Target, a RimI-like ribosomal protein S18 acetylase from Amaricoccus: MQNGNSAVVRPARREEAADLARLGDMAGHGLPSYFWRHTAEPGQNPMEIGIARAIRDDADFSWRNAAVAEVDGRVAAAVVSYAIGDEPEPLDELGPIMRTLQSLENRALGSHYVNVLAVYPEFRRRGLGRALLEEAERRAGPRRLSLIVEDTNTAARRLYDAFGFRVAAEVPMVKEDWKSDANAWILMERPVSRDFQTAPGGTTL

Starting antibody Fv: VH: EVQLVESGGGLVKPGGSLKLSCAASGFTESILSMSWVRQSPEKRLEWVAEVDLLLDKAYYPDTLTGRFTISRDNAKNTLYLEMTSLRSEDTAMYYCASEDDSGIYWGQGTLVTVSA VL: DIVMTQSPSSLAVSVGEKVTMSCRSSQSLRYPLSKRRYLAWFQQKPGQSPKMLIYWAKTRASGVPDRFTGSGSGTDFTLTISSVQAEDLAVYYCKQSLKFPTFGGGTKLEIK

Structure prediction before any mutation:
Amino acid sequence: MQNGNSAVVRPARREEAADLARLGDMAGHGLPSYFWRHTAEPGQNPMEIGIARAIRDDADFSWRNAAVAEVDGRVAAAVVSYAIGDEPEPLDELGPIMRTLQSLENRALGSHYVNVLAVYPEFRRRGLGRALLEEAERRAGPRRLSLIVEDTNTAARRLYDAFGFRVAAEVPMVKEDWKSDANAWILMERPVSRDFQTAPGGTTL
Amino acid sequence: EVQLVESGGGLVKPGGSLKLSCAASGFTESILSMSWVRQSPEKRLEWVAEVDLLLDKAYYPDTLTGRFTISRDNAKNTLYLEMTSLRSEDTAMYYCASEDDSGIYWGQGTLVTVSA
Amino acid sequence: DIVMTQSPSSLAVSVGEKVTMSCRSSQSLRYPLSKRRYLAWFQQKPGQSPKMLIYWAKTRASGVPDRFTGSGSGTDFTLTISSVQAEDLAVYYCKQSLKFPTFGGGTKLEIK
């Protein structure tokens, strides 16, 4: 029988911060854990840095900005998304890797930015990525969606193309000693969908 | 209303031991972490121990490793700091602090004096 | 360890004057994967425990008067009191929490 394939999309819980950190690292292809290792103190596991940030922050990467897809009582996938404001973030305090990513993010002012979208391997190819993009679109309200993806992530780019994202900008990737086969970061954007704006959800007219 | 009440301070001779307690109450949100911070007679603040309640892990500065132990009684919502091999430089006001989603809260402190 | 340096060590002003005090860290307090600067300001009035005024460099804690303003980024941070009141007599500390917490040495504010 097909039991165990049904998914529930819901807000993340604080207690799911470890899943958010793991899925965030997966979405970033080890870039988060690269920075966690550089932040970790003696006796700290680098993953603990990611978990603590997911719990303690009330903006950006946080359980408060996350939704999960639950399958059979397990977290199968997550999306973390939030609005980018109208003012660019300064670049001069950032190292080379994050300076390039922030420069792309600064080109998406006023959008609803998808920071993390990831599915655990055993739950892939069940439409969970699309279901979570739909949740991010619902949360975006009147804002267009944006995201940044590596040029070599062909599976994610096919999903984003099918969802209506288009390439808005591209910059060469700076890696330092982080290991990646990618060559570029790609900013993608999707205009506001009329179909999702007419749904009776957050508006009482 | 969040309340943190420390106890167990006092006068002790060098080489002695003390166990401090912090009773926590009044939280409306889950507590993220609890910690001990001390203030010297010179008014310098120093973090001395923390327990992360989601990870159930304790952390200490290298300078205090092996002498201080933080622990918690989950049923009583009480934080402890066990101090051994005390030295005169451990003389300080010891504050309990906690963090939840709405802020960081401090108790009134308990004074530890290490003196011959 | 991240070293936190505050200046001045003390200052005295009259009620109604503007006060600025600075806090410098030995390394950037911006977490690379977020827009947060992990710097907090605390006020300790005579005979009291510290009270949080500002977190994430610029965000006022609940109940803190709007005459208190945090600013700065990277390694250089400022607490400003726009019009000092008599009740602002205190020592002000900065604290970083990017790594294991460390505190500045404090700035003592006296009222003439």
């Amino acid at each position: 029988m097909q039991n165990g394939n049904s998914a529930v999309v819901r807000p993340a819980r604080r207690e799911e911060a470890a899943d958010l950190a793991r899925l965030g690292d997966m979405a970033g292809h080890g870039l988060p854990s690269y920075f966690w290792r550089h932040t970790a103190e003696p006796g700290q596991n680098p993953m603990e840095i990611g978990i603590a940030r997911a719990i303690r922050d009330d903006a950006d990467f946080s359980w408060r900005n996350a939704a999960v897809a639950e399958v059979d009582g397990r977290v199968a996938a997550a999306v973390v998304s939030y609005a980018i404001g109208d003012e660019p973030e300064p670049l001069d305090e950032l190292g080379p890797i994050m300076r390039t990513l922030q420069s792309l993010e600064n080109r998406a002012l006023g959008s609803h930015y998808v920071n993390v979208l990831a599915v655990y391997p055993e739950f892939r190819r069940r439409g969970l990525g699309r279901a979570l993009l739909e949740e991010a679109e619902r949360r975006a309200g009147p804002r267009r969606l944006s995201l940044i993806v590596e040029d070599t992530n062909t599976a994610a780019r096919r999903l984003y193309d099918a969802f209506g994202f288009r390439v808005a900008a591209e910059v060469p990737m700076v890696k330092e000693d982080w290991k990646s086969d990618a060559n570029a970061w790609i900013l993608m954007e999707r205009p506001v969908s009329r179909d999702f704006q007419t749904a009776p959800g957050g508006t009482t007219l | 209303e969040v309340q943190l009440v420390e106890s167990g301070g006092g006068l002790v001779k060098p080489g002695g031991s003390l166990k401090l307690s912090c009773a926590a109450s009044g939280f409306t949100e889950s507590i993220l972490s609890m910690s001990w911070v001390r203030q010297s007679p010179e008014k310098r603040l120093e973090w001395v121990a923390e327990v992360d309640l989601l990870l159930d892990k304790a952390y200490y500065p290298d300078t205090l490793t092996g002498r201080f132990t933080i622990s918690r009684d989950n049923a009583k919502n009480t934080l402890y700091l066990e101090m051994t091999s005390l030295r005169s430089e451990d003389t300080a006001m010891y504050y309990c602090a906690s963090e939840d989603d709405s802020g960081i809260y401090w108790g009134q402190g308990t004074l530890v004096t290490v003196s011959a | 360890d991240i070293v936190m340096t505050q200046s001045p060590s003390s200052l005295a002003v009259s009620v109604g004057e503007k006060v600025t005090m600075s806090c410098r860290s030995s390394q950037s307090l911006r977490y690379p994967l977020s827009k947060r600067r992990y710097l907090a300001w605390f006020q300790q009035k005579p005979g009291q425990s510290p009270k949080m005024l500002i977190y994430w460099a610029k965000t006022r804690a609940s109940g803190v008067p709007d005459r208190f303003t945090g600013s700065g980024s990277g390694t250089d941070f400022t607490l400003t009191i726009s019009s000092v009141q008599a009740e602002d007599l205190a020592v002000y500390y900065c604290k970083q929490s990017l790594k294991f917490p460390t505190f500045g040495g404090g700035t003592k504010l006296e009222i003439k």

The site is a highly charged surface of helices and loops, including Arg53, Arg56 and an acidic stretch at Asp57, Asp58 and Asp60. The antibody's heavy chain (HC) meets Arg14, Glu48, Ile55 and Arg56, while its light chain (LC) reaches from Phe35 and Glu41 to Glu93 and Glu105. Residues marked HC or LC are the antibody's, numbered sequentially along each chain; all others are the target's. Every structure and binding outcome here is computed, not measured. Each variant is made from, and compared with, the best design so far, called the parent.

The first variant is LC Leu33Pro + Ser34Glu + Leu98Tyr. LC Leu33 packs against Pro32 and Phe35, LC Ser34 grazes Asp60, and the backbone of LC Leu98 hydrogen-bonds to Arg53. The variant is predicted to underperform the parent by a wide margin. No reliable bound arrangement emerges, so the damage cannot be traced to any one substitution.

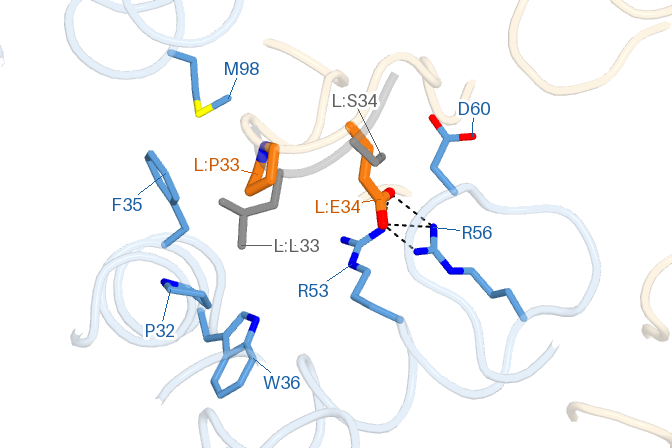
LC Leu33Pro + Ser34Glu near Pro32, Phe35 and Asp60, with old side chains gray, new ones orange and target residues blue. In every panel, a dashed line is a polar contact in that particular model; some don't hold up in repeat predictions, and the text doesn't count them.

LC Pro32Val replaces a CDR-L1 proline resting on Phe35. Predicted binding is down. Valine still touches Phe35, but LC Arg30 loses its salt bridge to Glu93, and LC Lys99 leaves Thr39 and Glu41. The proline's rigid ring may help position the loop.

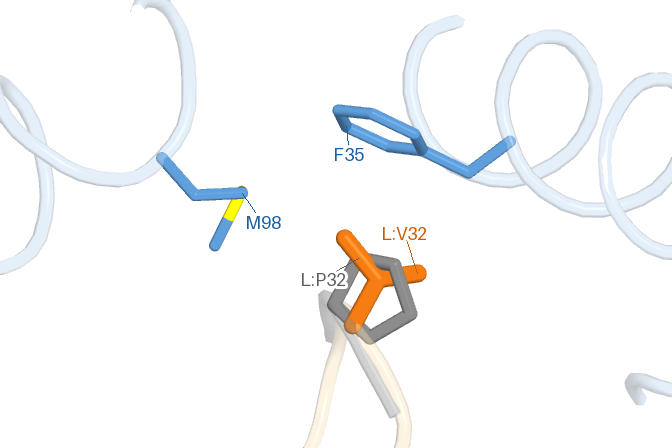
LC Pro32Val with Phe35 and Met98.

HC Lys57Tyr changes a CDR-H2 lysine that packs and forms a salt bridge with Glu48. The computed consequence is weakened binding. Tyrosine keeps the packing but cannot pair charges, and the hydrogen bond from HC Tyr59 to Glu48 also goes. Glu48 appears to prefer a positive partner.

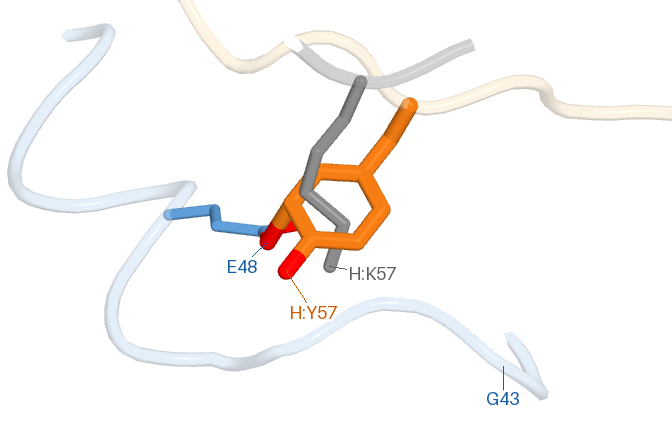
HC Lys57Tyr with Gly43 and Glu48.

LC Trp56Asn shrinks a CDR-L2 residue lying against Asp57 and Asp58. Modelled binding strength is higher than the parent's. Asparagine makes no lasting contact, but LC Ser28 gains a hydrogen bond to the Glu93 backbone, LC Leu33 reaches Trp36, and LC Lys35 packs against Asp60. The benefit may be indirect, through a resettling of CDR-L1. This variant becomes the parent.

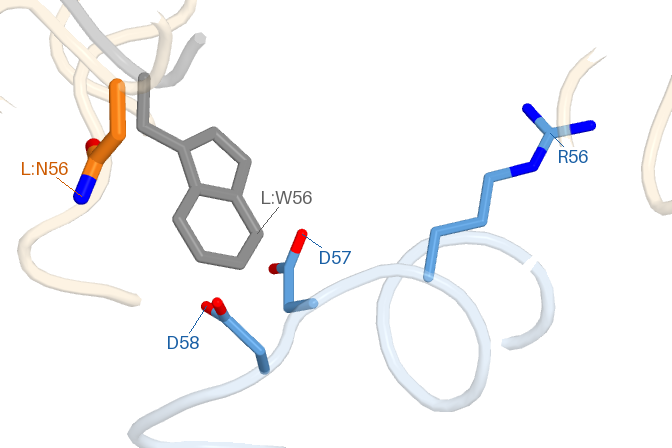
LC Trp56Asn with Arg56, Asp57 and Asp58.

The next variant combines HC Asp56Gly + LC Arg36Lys + LC Tyr38Leu. HC Asp56 has no stable contact, LC Arg36 pairs with Asp57 and Asp58, and LC Tyr38 packs on Arg53 and hydrogen-bonds to it and Asp57. These substitutions are expected to leave a much weaker binder. The lysine keeps both salt bridges, whereas the glycine and leucine make no steady contact. Losing the tyrosine's interactions is a plausible cause, though it is not isolated.

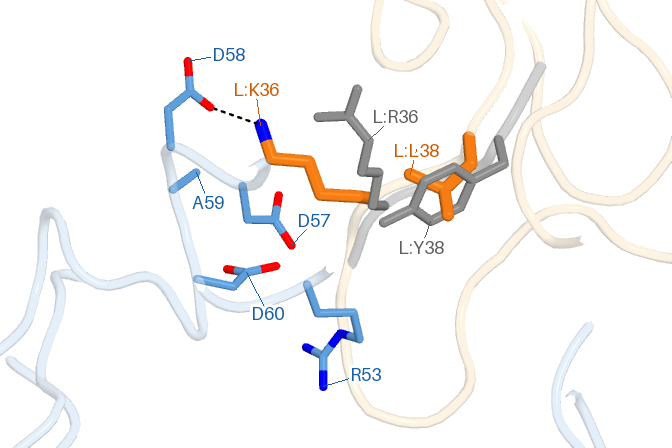
LC Arg36Lys + Tyr38Leu with Arg53, Asp57, Asp58 and Asp60.

HC Ser30Asn alters a CDR-H1 residue that does not engage the target. In the model, it neither helps nor hurts binding. Asparagine reaches Arg14, but the contact seems to add little, and the parent stays.

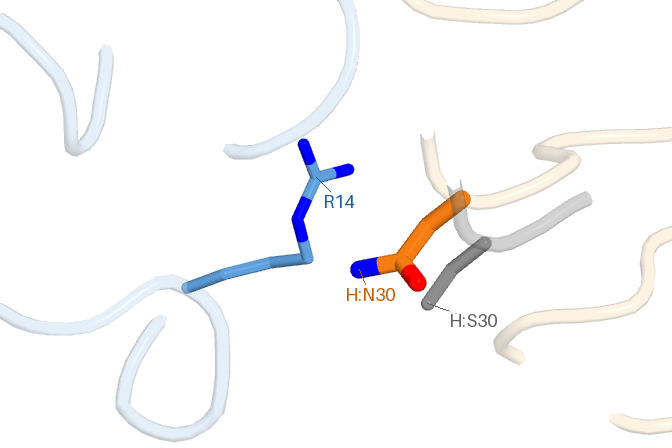
HC Ser30Asn with Arg14.

LC Lys35Asn replaces a lysine that forms salt bridges with Asp60 and Glu105, packs on Asp60 and Glu89, and makes a backbone hydrogen bond to Asp60. The variant is predicted to bind less well than the parent. Of those contacts, only the one with Glu89 survives. A short, neutral side chain probably cannot span and compensate this cluster of carboxylates.

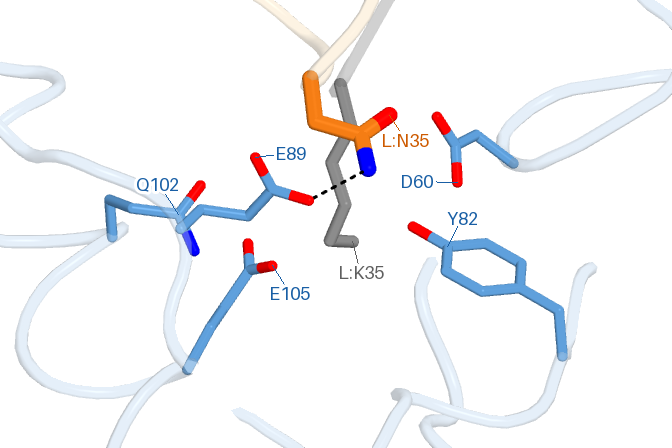
LC Lys35Asn with Asp60, Glu89 and Glu105.

HC Tyr59Asp removes a ring packed against Gln44. Predicted binding falls sharply. Aspartate finds no stable partner, and several CDR-L1 contacts are lost too. Giving up the packing while placing negative charge near Glu48 is a likely explanation.

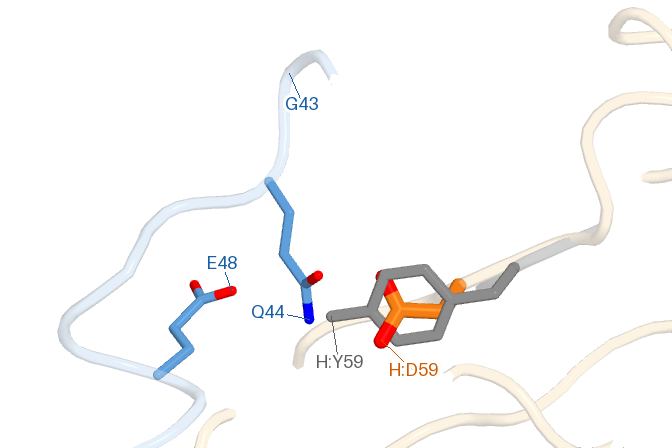
HC Tyr59Asp with Gly43, Gln44 and Glu48.

LC Tyr55Gln changes a framework residue with no persistent target contact. The computed result is essentially preserved binding. Glutamine also stays clear of the target, which probably explains the tolerance, and it is not carried forward.

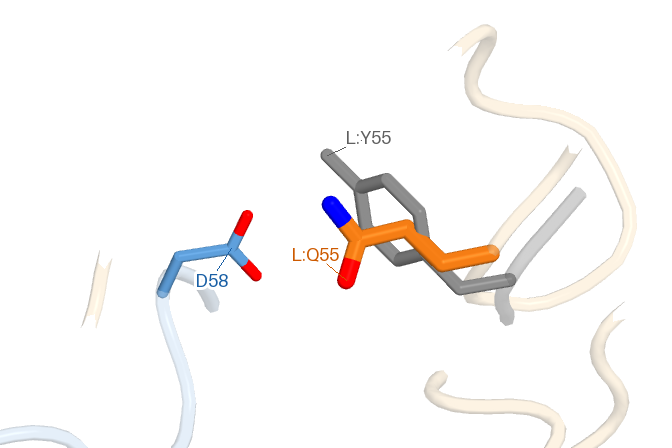
LC Tyr55Gln with Asp58.

HC Asp52His replaces a CDR-H2 aspartate that forms a salt bridge with Arg56. Modelled binding is stronger than the parent's. Histidine packs against Ile55, while Arg56 takes up a salt bridge with HC Glu50 and a hydrogen bond with HC Ser33. HC Leu32 also packs on Arg14. The aspartate is apparently dispensable because neighbours can satisfy the arginine, freeing this position for packing. This variant becomes the parent.

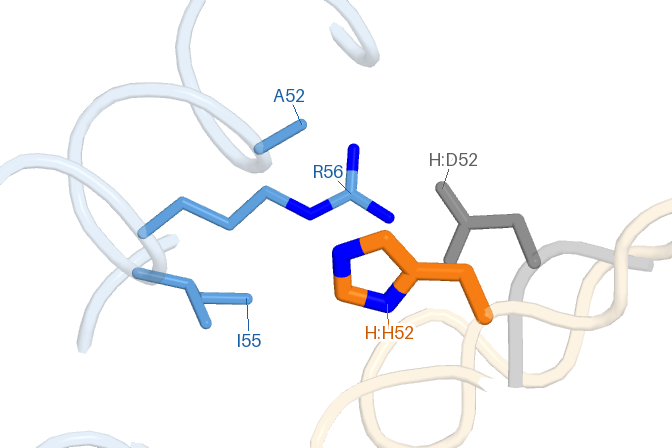
HC Asp52His with Ala52, Ile55 and Arg56.

LC Tyr38Asp exchanges the tyrosine that packs on Arg53 and hydrogen-bonds to Asp57. The change is expected to leave a weaker binder. Aspartate forms a salt bridge with Arg53, but HC Ser33 and HC Glu50 release Arg56, HC His52 leaves Ile55, and HC Asp101 comes close to the like-charged Asp57. The new ion pair apparently fails to cover these costs.

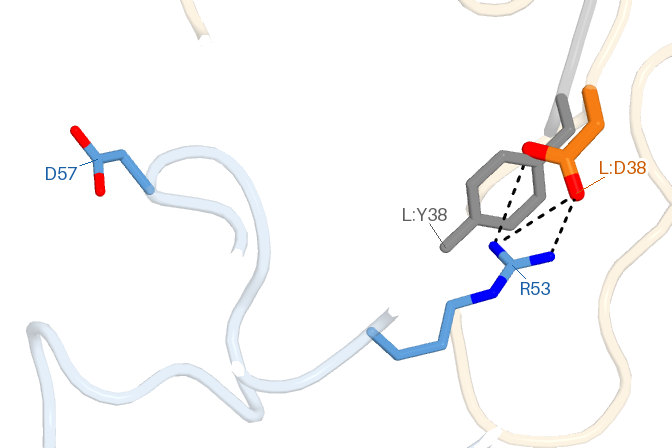
LC Tyr38Asp with Arg53 and Asp57.

LC Tyr38Lys puts a positive charge in place of the same tyrosine between Arg53 and Asp57. In the model, this hurts binding severely. Lysine sits near Arg56, which again loses HC Ser33 and HC Glu50. Repulsion on top of the lost tyrosine contacts could explain why lysine fares worse than aspartate.

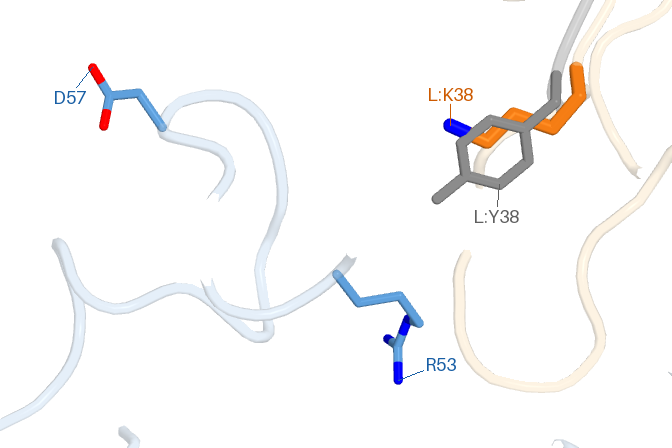
LC Tyr38Lys with Arg53 and Asp57.

LC Leu33Ser shortens a side chain that now packs against Pro32, Phe35, Trp36 and Met98. The variant is predicted to fall short of the parent. Serine retains only Met98, and heavy-chain contacts with Ile55 and Arg56 are lost. This hydrophobic patch seems to need a larger, nonpolar partner.

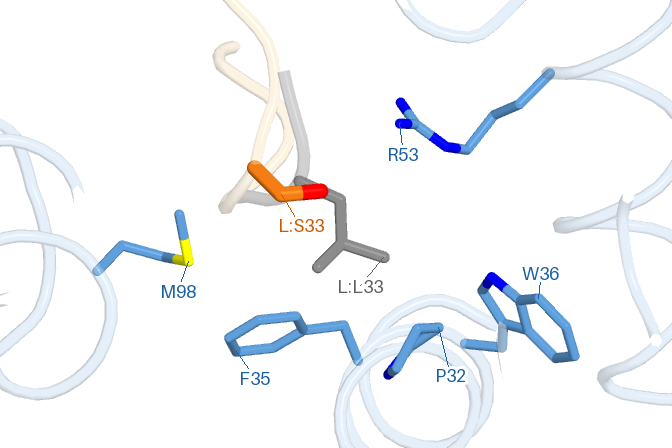
LC Leu33Ser with Pro32, Phe35, Trp36 and Met98.

In HC Ser30Asn + LC Leu33Phe + LC Tyr38Asp, the serine is free of the target, the leucine occupies the hydrophobic patch, and the tyrosine links Arg53 and Asp57. Predicted binding is down. Asparagine touches Arg14, phenylalanine covers Leu31, Pro32, Phe35 and Met98, and aspartate pairs with Arg53. As with LC Tyr38Asp alone, Arg56 loses HC Ser33 and HC Glu50, and HC Asp101 approaches Asp57, so the same costs may apply.

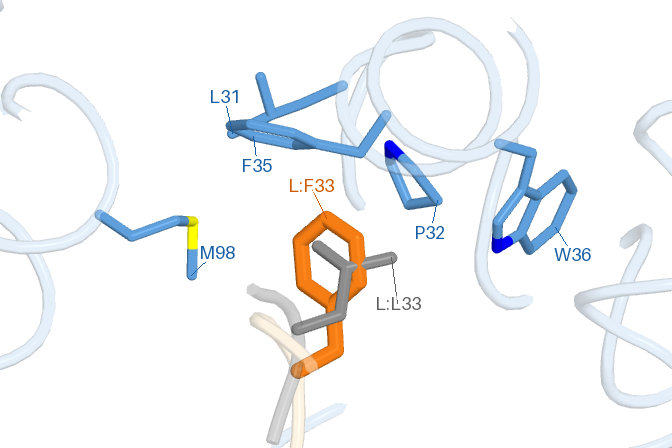
LC Leu33Phe with Leu31, Pro32, Phe35 and Met98.

HC Ser30Asn + LC Tyr38Asp + LC Asn56Trp changes the same serine and tyrosine, and restores tryptophan where asparagine only brushes Asp58. The computed outcome is roughly unchanged binding. Tryptophan packs on Asp58, aspartate pairs with Arg53 and Arg56, and the new asparagine skims Arg14. The ring may make up for bulk lost with the tyrosine, though this is not tested separately. The parent stays.

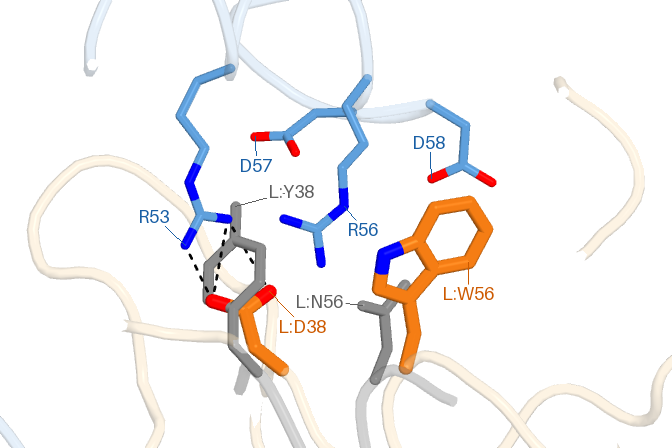
LC Tyr38Asp + Asn56Trp with Arg53, Arg56, Asp57 and Asp58.

LC Leu33Phe + Tyr38Asp + Asn56Trp replaces the leucine on the hydrophobic patch, the tyrosine at Arg53 and Asp57, and the asparagine beside Asp58. Modelled binding strength is higher than the parent's. Phenylalanine packs against Pro32, Phe35 and Met98, aspartate pairs with Arg53, and tryptophan lies on Asp57. Nearby, LC Tyr31 gains packing on Trp36 and LC Pro32 on Met98. Aspartate and tryptophan may divide the tyrosine's former duties while phenylalanine firms up the patch, but no single substitution can take the credit. All three are kept.

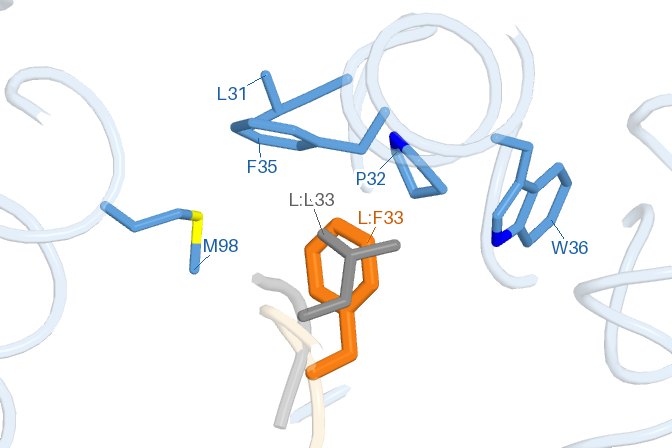
LC Leu33Phe with Leu31, Pro32, Phe35 and Met98.

This variant is the best overall, predicted to bind far better than the starting antibody, with a confidently modelled interface. It carries HC Asp52His + LC Leu33Phe + LC Tyr38Asp, and LC position 56 is back to its original tryptophan.

Final sequence: VH: EVQLVESGGGLVKPGGSLKLSCAASGFTESILSMSWVRQSPEKRLEWVAEVHLLLDKAYYPDTLTGRFTISRDNAKNTLYLEMTSLRSEDTAMYYCASEDDSGIYWGQGTLVTVSA VL: DIVMTQSPSSLAVSVGEKVTMSCRSSQSLRYPFSKRRDLAWFQQKPGQSPKMLIYWAKTRASGVPDRFTGSGSGTDFTLTISSVQAEDLAVYYCKQSLKFPTFGGGTKLEIK

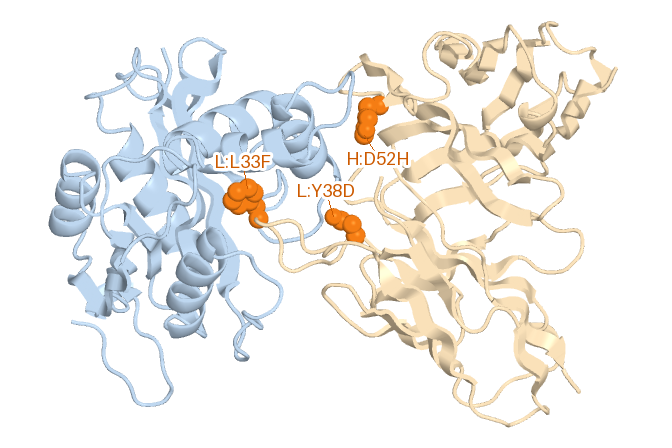
The final complex, with the target pale blue, the antibody pale orange and side chains that differ from the start as orange spheres.

Against this target, the predictions favor a CDR-L1 that combines hydrophobic packing with well-placed charge: proline at LC 32, and leucine or phenylalanine at LC 33, against the Phe35 patch, with lysine at LC 35 among Asp60, Glu89 and Glu105. LC Arg30, LC Arg36 and LC Arg37 supply further salt bridges, though none is tested alone. LC 38 suits tyrosine, or aspartate facing Arg53 when tryptophan occupies LC 56.

On the heavy chain, the models favor lysine at HC 57 for Glu48 and tyrosine at HC 59 for Gln44. Histidine is preferred to aspartate at HC 52, although it makes no steady contact in the final complex, where HC Glu99 pairs with Arg56. HC 30 and LC 55 tolerate the changes tried. The predictions disfavor neutralizing either key lysine, a small polar residue at LC 33, negative charge at HC 59 and positive charge at LC 38.